Interviewer: The target is a DUF721 domain-containing protein from Bacteroidales: MEKREAKRLSEILPNVVGTVFGTDCQLRILESRAIEFWPEVIGSVAAAYTSDLKFVNGTLIVKVSSPILRHELFMQCAVLVEKLNKKVGEKVVLKILFR

The starting nanobody, numbered sequentially along its chain, is: EVQLVESGGGLVQAGDSLRLSCTASGRTLSLHIVAWFRQAPGKEREFVSVITFLDGRTDYADSVRGRFSISADSAKNTVYLQMNSLKPEDTAVYYCAVGSILGTYDPRTEAAYDHWGQGTQVTVSS

Predicted structure:
């Protein structure tokens, strides 16, 4: 009696189920950590001008109250993405949108 | 390259006022913090005050709060330190320093600043 046949693997599609539900939970955790690291990445002074951080499909959206600072952060977007992902330890941020 | 020139130092008596100036050249200040530090003979350089050029936020060391006032004139690319009610313990070389608003170090520490002036002597006699 082999309860390890394909049906058990299919039933425990933990790989598939884990991918769908586990990946979503992991992604939300990683996204939350990225947001927590934001002040560390841009510095506490600049962070005071940012708010309403949220993720939409791998894009971190950041409200910036100063147009001059918003432009500067936009110019550094690629570097900021790299720094955030390094802090999190996974590639969770695909790009940053400043509004 | 940014160059910082301090001026306005001198010899004054206790209770007097003095205004220091720090003018930046080679770069227009905007997304910057500008600070004053001072170093008395035989002591380590210590934080005095900082201003965020973008919106004029300020901070002060406890020893000078209420007596010193930092301000900025963006049109002249200049920061001022108004020093009132001077005491002999305020005697020091005063240094102007500039750093990035995007820096990650504490603005009260020297590590937050990339460029330093050569300093101006303030001497307060009793």
């Amino acid at each position: 009696m082999e309860k390890r046949e394909a049906k058990r693997l299919s039933e425990i599609l933990p790989n598939v189920v884990g991918t769908v539900f586990g990946t979503d939970c992991q992604l939300r955790i990683l996204e939350s950590r990225a947001i927590e690291f934001w002040p560390e990445v841009i510095g506490s002074v600049a962070a005071a001008y940012t708010s309403d951080l949220k993720f939409v499909n791998g894009t971190l959206i950041v409200k910036v109250s100063s147009p001059i600072l918003r432009h500067e952060l936009f110019m550094q977007c690629a570097v900021l993405v790299e720094k955030l992902n390094k802090k999190v330890g996974e590639k969770v941020v695909l790009k940053i949108l400043f509004r | 390259e940014v160059q910082l020139v301090e001026s306005g130092g001198g010899l004054v008596q206790a209770g007097d006022s003095l205004r220091l100036s720090c003018t930046a050249s080679g770069r227009t200040l905007s997304l910057h913090i500008v600070a004053w530090f001072r170093q008395a003979p035989g002591k380590e350089r210590e934080f005095v005050s900082v201003i965020t050029f973008l919106d004029g936020r300020t901070d002060y060391a406890d020893s000078v709060r209420g007596r010193f006032s930092i301000s900025a004139d963006s049109a002249k690319n200049t920061v001022y330190l108004q020093m009132n009610s001077l005491k002999p313990e305020d005697t020091a070389v005063y240094y102007c320093a500039v750093g990035s608003i995007l820096g990650t170090y504490d603005p009260r520490t020297e590590a937050a600043y990339d460029h330093w002036g050569q300093g101006t002597q303030v001497t307060v006699s009793s």

Designer: All structures and outcomes here are computed predictions, unverified by measurement.

Interviewer: The first round is L54Y in the nanobody's CDR2, where Leu54 rests against target Tyr49. What happens?

Designer: Predicted affinity decreases. Tyr54 leaves Tyr49 to meet target Ile68 and hydrogen-bond to Ser66, and CDR3's backbone bonds rearrange. The new contacts apparently don't repay the lost one.

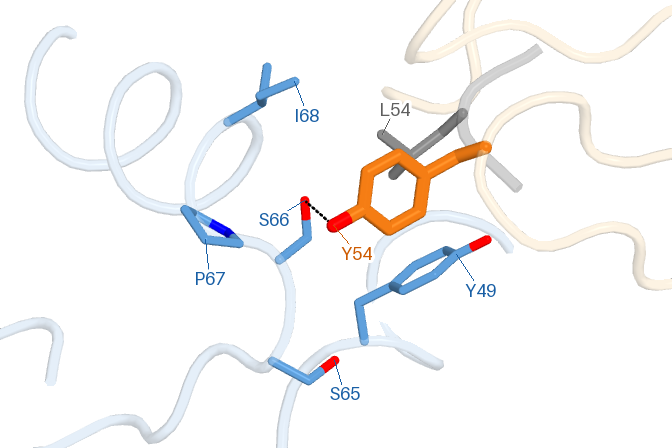
L54Y near target Tyr49, Ser66 and Ile68, with the old side chain gray, the new one orange and the target blue. These views use one predicted model apiece and draw its polar contacts as dashes; some don't hold up in repeat predictions, and the text doesn't count them.

Interviewer: What about L102M in CDR3? Leu102 only grazes target Ile42, Ala46, Leu69, Glu72, Leu73 and Gln76.

Designer: It is predicted to be beneficial and becomes the running best. Met102 settles against target Leu73, probably helped by its longer, flexible chain. Binder Gly103 and Thr104 gain backbone hydrogen bonds to target Ile42, Ser44 and Val45, while binder Ile101 loses its bond to Ala46.

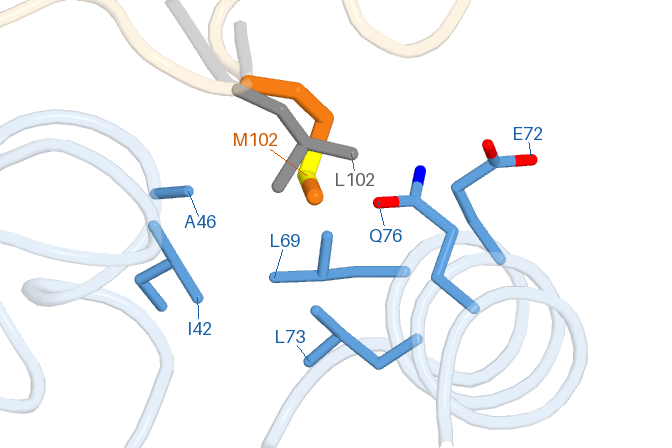
L102M among target Ile42, Leu69, Leu73 and Gln76.

Interviewer: CDR2's Asp55 lies against target Tyr49 and hydrogen-bonds to it. How does D55N fare?

Designer: It scores far below the running best. Asn55 keeps both interactions, but binder Arg57 loses Tyr49. The negative charge may help position that arginine.

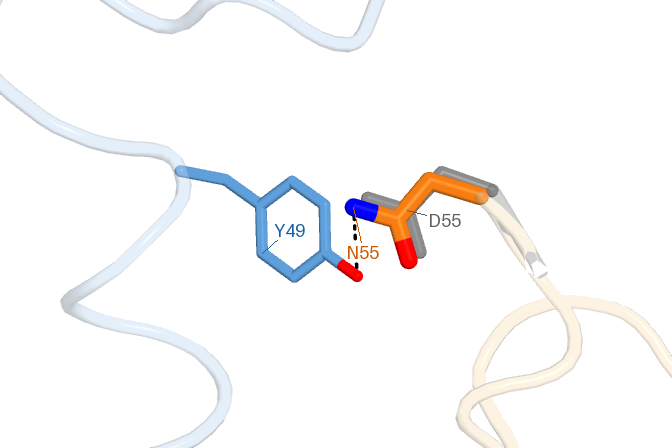
D55N beside target Tyr49.

Interviewer: And I101L/P107L in CDR3? Both original residues touch target Val45, and Ile101 also meets Ala46.

Designer: Predicted binding is much weaker. Leu101 adds target Tyr49 and Leu69 and a backbone bond to Ala46, and Leu107 keeps Val45, but binder Thr104 loses its hold on Ser44 and Val45. Either substitution could be reshaping the loop.

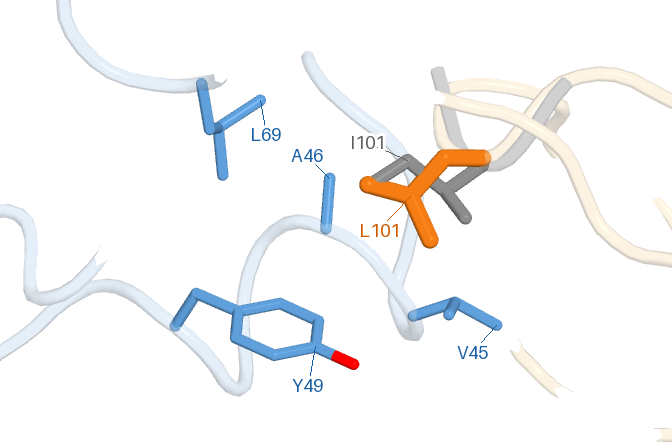
I101L near target Val45, Ala46, Tyr49 and Leu69.

Interviewer: Take I33S/R57P. CDR1's Ile33 brushes target Val45, and CDR2's Arg57 leans on target Tyr49.

Designer: The pair is predicted to be strongly deleterious, and no reliable binding arrangement emerges. Proline might distort CDR2, or serine might remove hydrophobic support; their effects can't be separated.

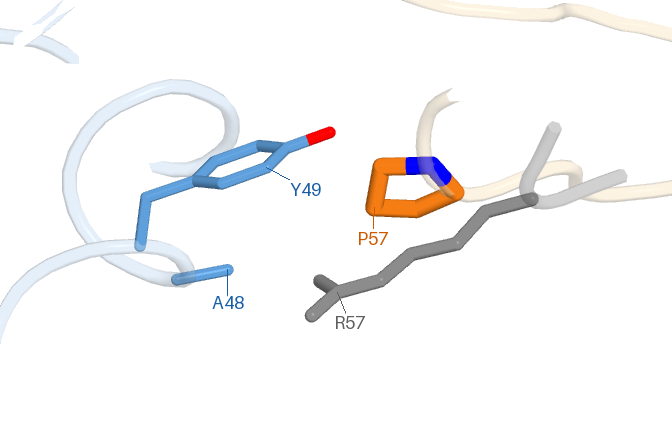
R57P near target Ala48 and Tyr49.

Interviewer: What does D55T do to the hydrogen-bonding partner of target Tyr49?

Designer: Predicted affinity decreases sharply. Thr55 keeps the bond, but binder Leu54 slips off Tyr49 and CDR3 loses backbone bonds to target Ile42 and Ser44. As with asparagine, a neutral partner seems insufficient.

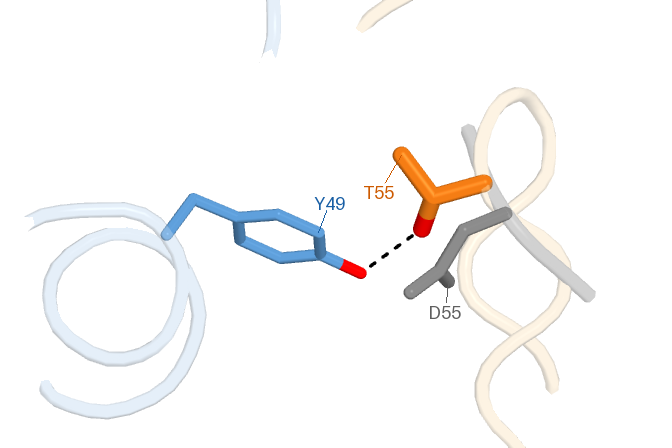
D55T beside target Tyr49.

Interviewer: Next is L31V/T104N. CDR1's Leu31 sits on target Ile68, Leu69 and Glu72, while Thr104 touches Val45 and makes backbone bonds to it and Ser44.

Designer: Together they are predicted to weaken binding greatly. Val31 retains those neighbors, but Asn104 only skims target Glu40, Val41 and Gly43. Binder Gly103 and Tyr105 also lose their bonds to target Ile42 and Glu40, suggesting a displaced CDR3.

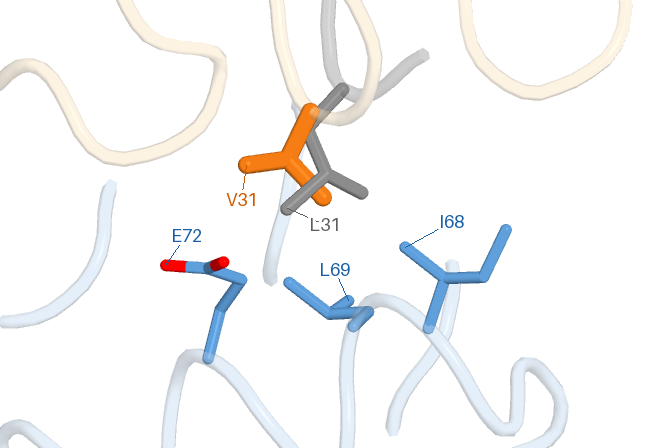
L31V against target Ile68, Leu69 and Glu72.

Interviewer: How about I33Y, where Ile33 just reaches target Val45?

Designer: That scores well below the running best, by a wide margin. Tyr33 presses on Val45, but binder Gly103 and Thr104 lose their backbone bonds to the target. The ring may crowd CDR3.

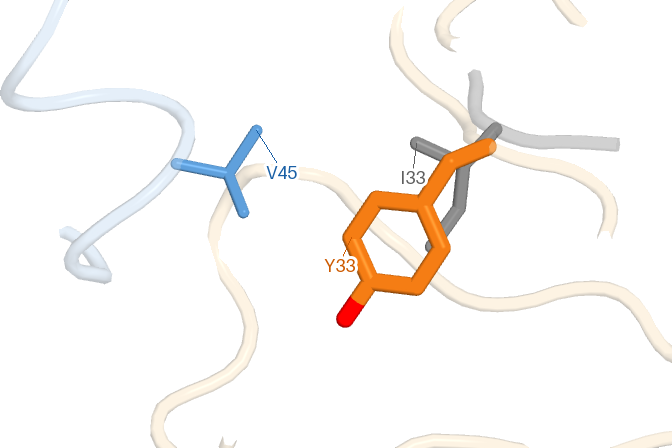
I33Y beside target Val45.

Interviewer: And L31V alone, against target Ile68, Leu69 and Glu72?

Designer: Predicted binding is weaker. Val31 loses Ile68, probably because it is too short. The drop is smaller than with L31V/T104N, implying that asparagine adds its own cost.

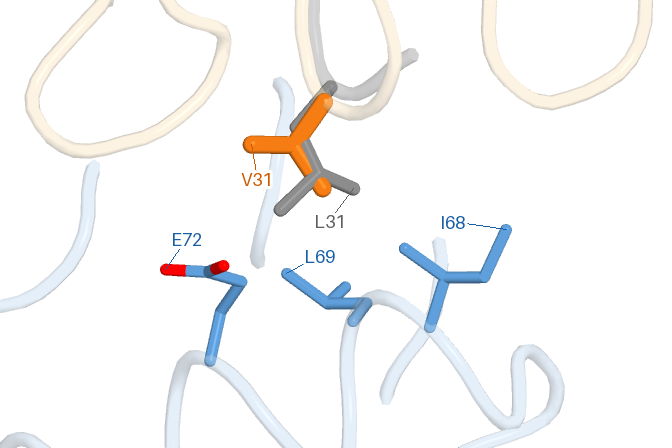
L31V facing target Ile68, Leu69 and Glu72.

Interviewer: What follows from T104Y, given Thr104's backbone bonds to target Ser44 and Val45?

Designer: A large decrease in predicted affinity. Tyr104 loses those bonds and barely reaches target Glu40 and Gly43, while binder Gly103 and Tyr105 lose their bonds too. The ring probably doesn't fit where threonine sits.

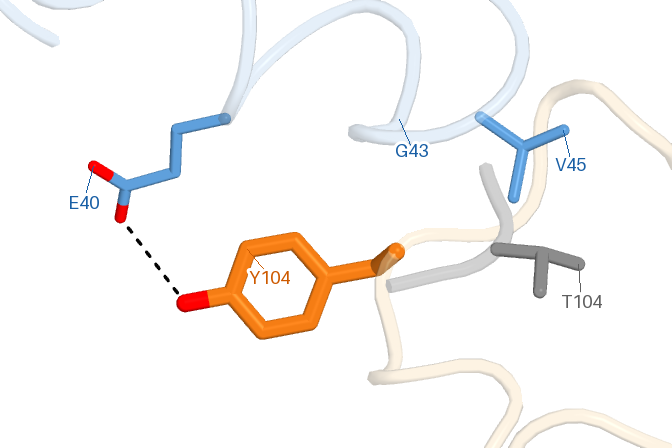
T104Y near target Glu40, Gly43 and Val45.

Interviewer: In CDR2, Thr52 and Arg57 both contact target Tyr49. What about T52L/R57N?

Designer: It is predicted to be deleterious. Leu52 keeps Tyr49 and adds target Val45, but Asn57 hardly reaches the tyrosine. Losing arginine's long chain may outweigh the gain, though neither substitution is isolated.

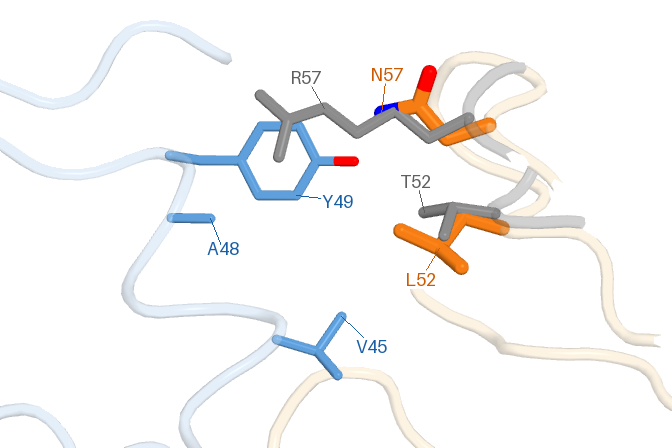
T52L/R57N near target Val45, Ala48 and Tyr49.

Interviewer: How does L31Y do on the patch of target Ile68, Leu69 and Glu72?

Designer: Predicted binding is far weaker. Tyr31 loses Leu69, although binder Ile101 and Met102 now reach it. A flat, polar-tipped ring seems to match this helix less well than leucine.

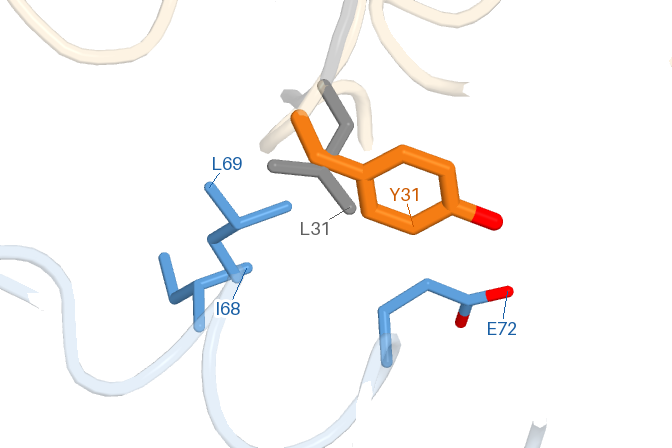
L31Y against target Ile68, Leu69 and Glu72.

Interviewer: T52W/D55V changes two binder residues touching target Tyr49, including its hydrogen-bond partner. The result?

Designer: It scores far below the running best, with no dependable placement on the target. Valine's side chain can't hydrogen-bond and tryptophan may be too bulky, so either could be responsible.

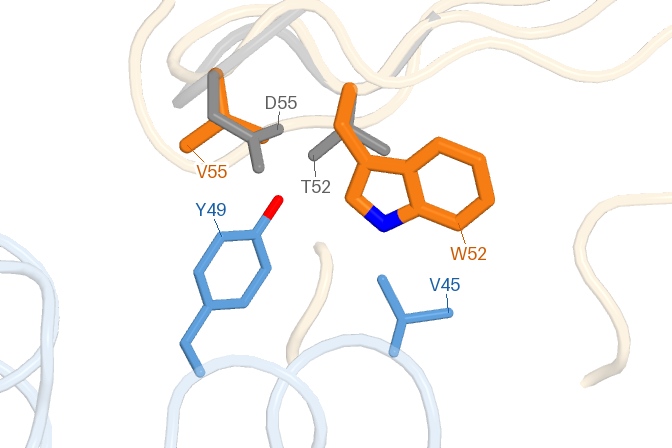
T52W/D55V laid onto the earlier design's pose, near target Val45 and Tyr49.

Interviewer: Consider R57K/T104F. Arg57 lies on target Tyr49, and Thr104 holds target Ser44 and Val45.

Designer: This is predicted to weaken binding substantially. Lys57 finds no lasting contact, perhaps for lack of arginine's flat guanidinium group. Phe104 moves onto target Glu40 and Val41, and CDR3 loses the same bonds as with tyrosine there. Both may contribute.

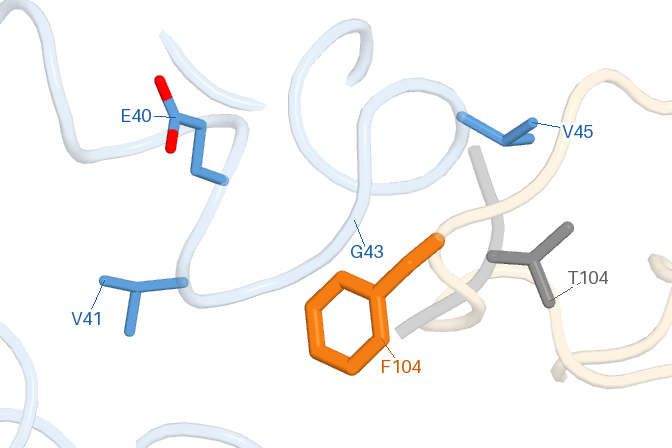
T104F near target Glu40, Val41, Gly43 and Val45.

Interviewer: And L31W, replacing the leucine on target Ile68, Leu69 and Glu72?

Designer: Predicted affinity decreases steeply. Despite its size, Trp31 only brushes Ile68 and Glu72. With valine and tyrosine also scoring below leucine, shape appears to matter more than bulk.

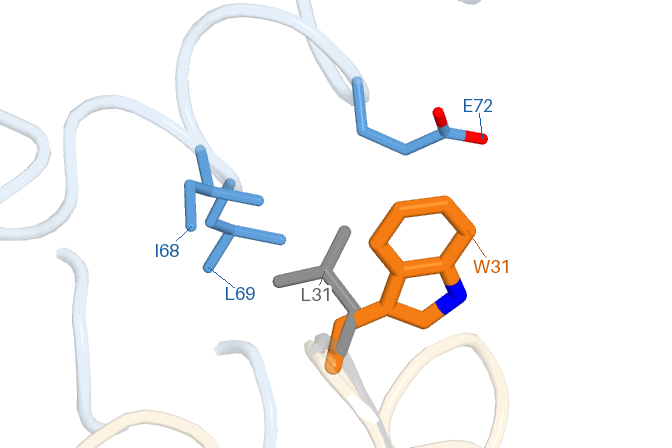
L31W near target Ile68, Leu69 and Glu72.

Interviewer: CDR3's Gly103 makes a backbone bond to target Ile42. What does G103T do?

Designer: It is predicted to be highly deleterious. The bond survives, so the contacts don't explain this. A branched side chain might strain the loop.

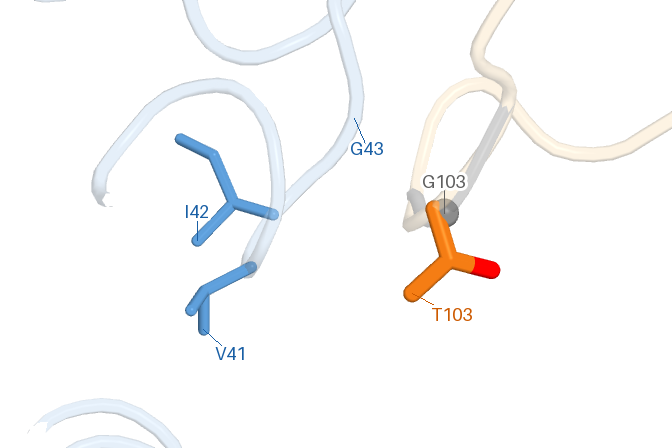
G103T beside target Val41, Ile42 and Gly43.

Interviewer: And G103S, at that same link to target Ile42?

Designer: Predicted binding is stronger, and this joins L102M in the running best. Ser103 gives up the bond and only grazes target Gly43 and Ser44, while binder Thr104 releases Ser44 and Val45. However, binder Ile101 regains its backbone bond to Ala46, and Met102 adds Ile42 and Gln76. Unbranched serine may permit a loop shape that seats methionine better.

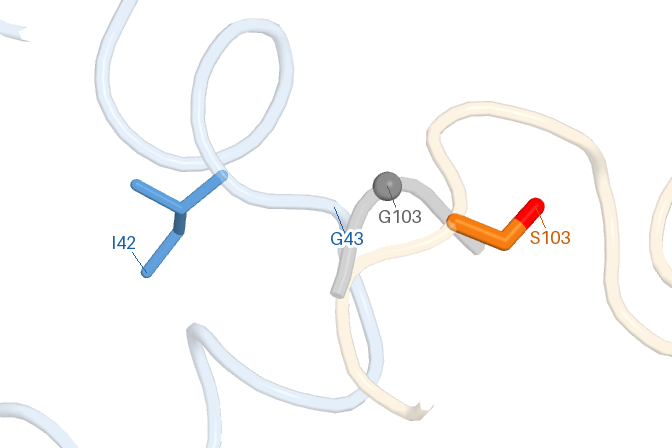
G103S beside target Ile42 and Gly43.

Interviewer: What about T52V/F53W in CDR2? Thr52 touches target Tyr49, and Phe53 has no stable target contact.

Designer: The pair scores above the running best and is carried forward. Val52 covers both target Val45 and Tyr49, plausibly because a methyl suits this hydrophobic spot better than a hydroxyl. Trp53 makes no lasting contact but could act indirectly, so neither gets sole credit.

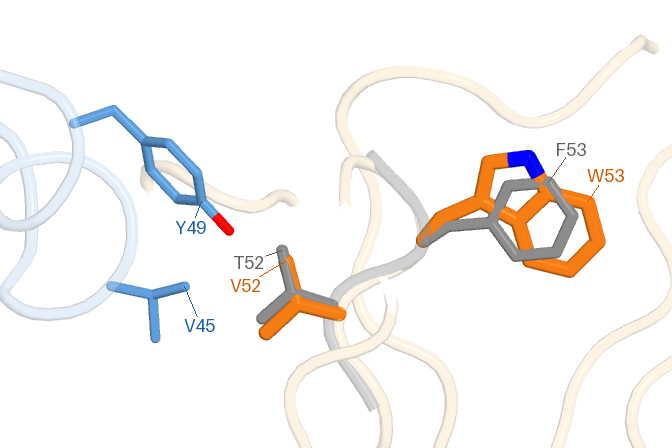
T52V/F53W near target Val45 and Tyr49.

Interviewer: Thr104 now only skims target Glu40, Val41 and Gly43. How does T104D fare?

Designer: Predicted affinity decreases. Asp104 retains just a faint contact with Glu40, and their like charges may repel.

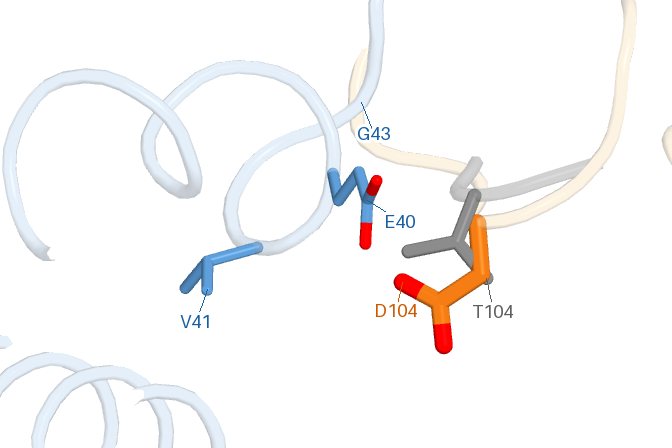
T104D near target Glu40, Val41 and Gly43.

Interviewer: Which design is best overall?

Designer: The one carrying T52V/F53W/L102M/G103S, which scores far above the start and has a confidently predicted interface: EVQLVESGGGLVQAGDSLRLSCTASGRTLSLHIVAWFRQAPGKEREFVSVIVWLDGRTDYADSVRGRFSISADSAKNTVYLQMNSLKPEDTAVYYCAVGSIMSTYDPRTEAAYDHWGQGTQVTVSS

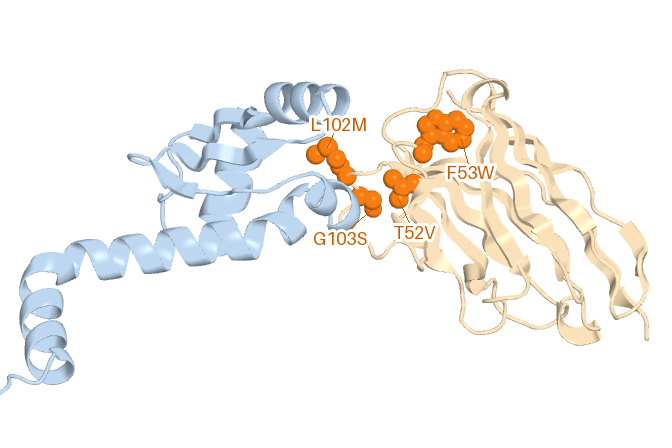
The final complex, with the target pale blue, the binder pale orange and side chains that differ from the start as orange spheres.

Interviewer: What does this target want from a binder?

Designer: The predictions favor closely fitted hydrophobic side chains on its helices. Binder Leu31 covers target Ile68, Leu69 and Glu72, and flexible Met102 reaches Ile42, Leu69, Leu73 and Gln76. Binder Val52, Ile101 and Pro107 gather on target Val45, with Ile101 also bonding to the Ala46 backbone. Target Tyr49 is surrounded by binder Val52, Leu54, Ile101, long Arg57 and hydrogen-bonding Asp55.

In CDR3, the predictions prefer serine at 103 and threonine at 104. They disfavor aromatic rings at binder positions 31, 33, 54 and 104, shortening Leu31, neutralizing Asp55, threonine at 103 and a negative charge at 104. An added contact often fails to help when neighboring residues lose theirs.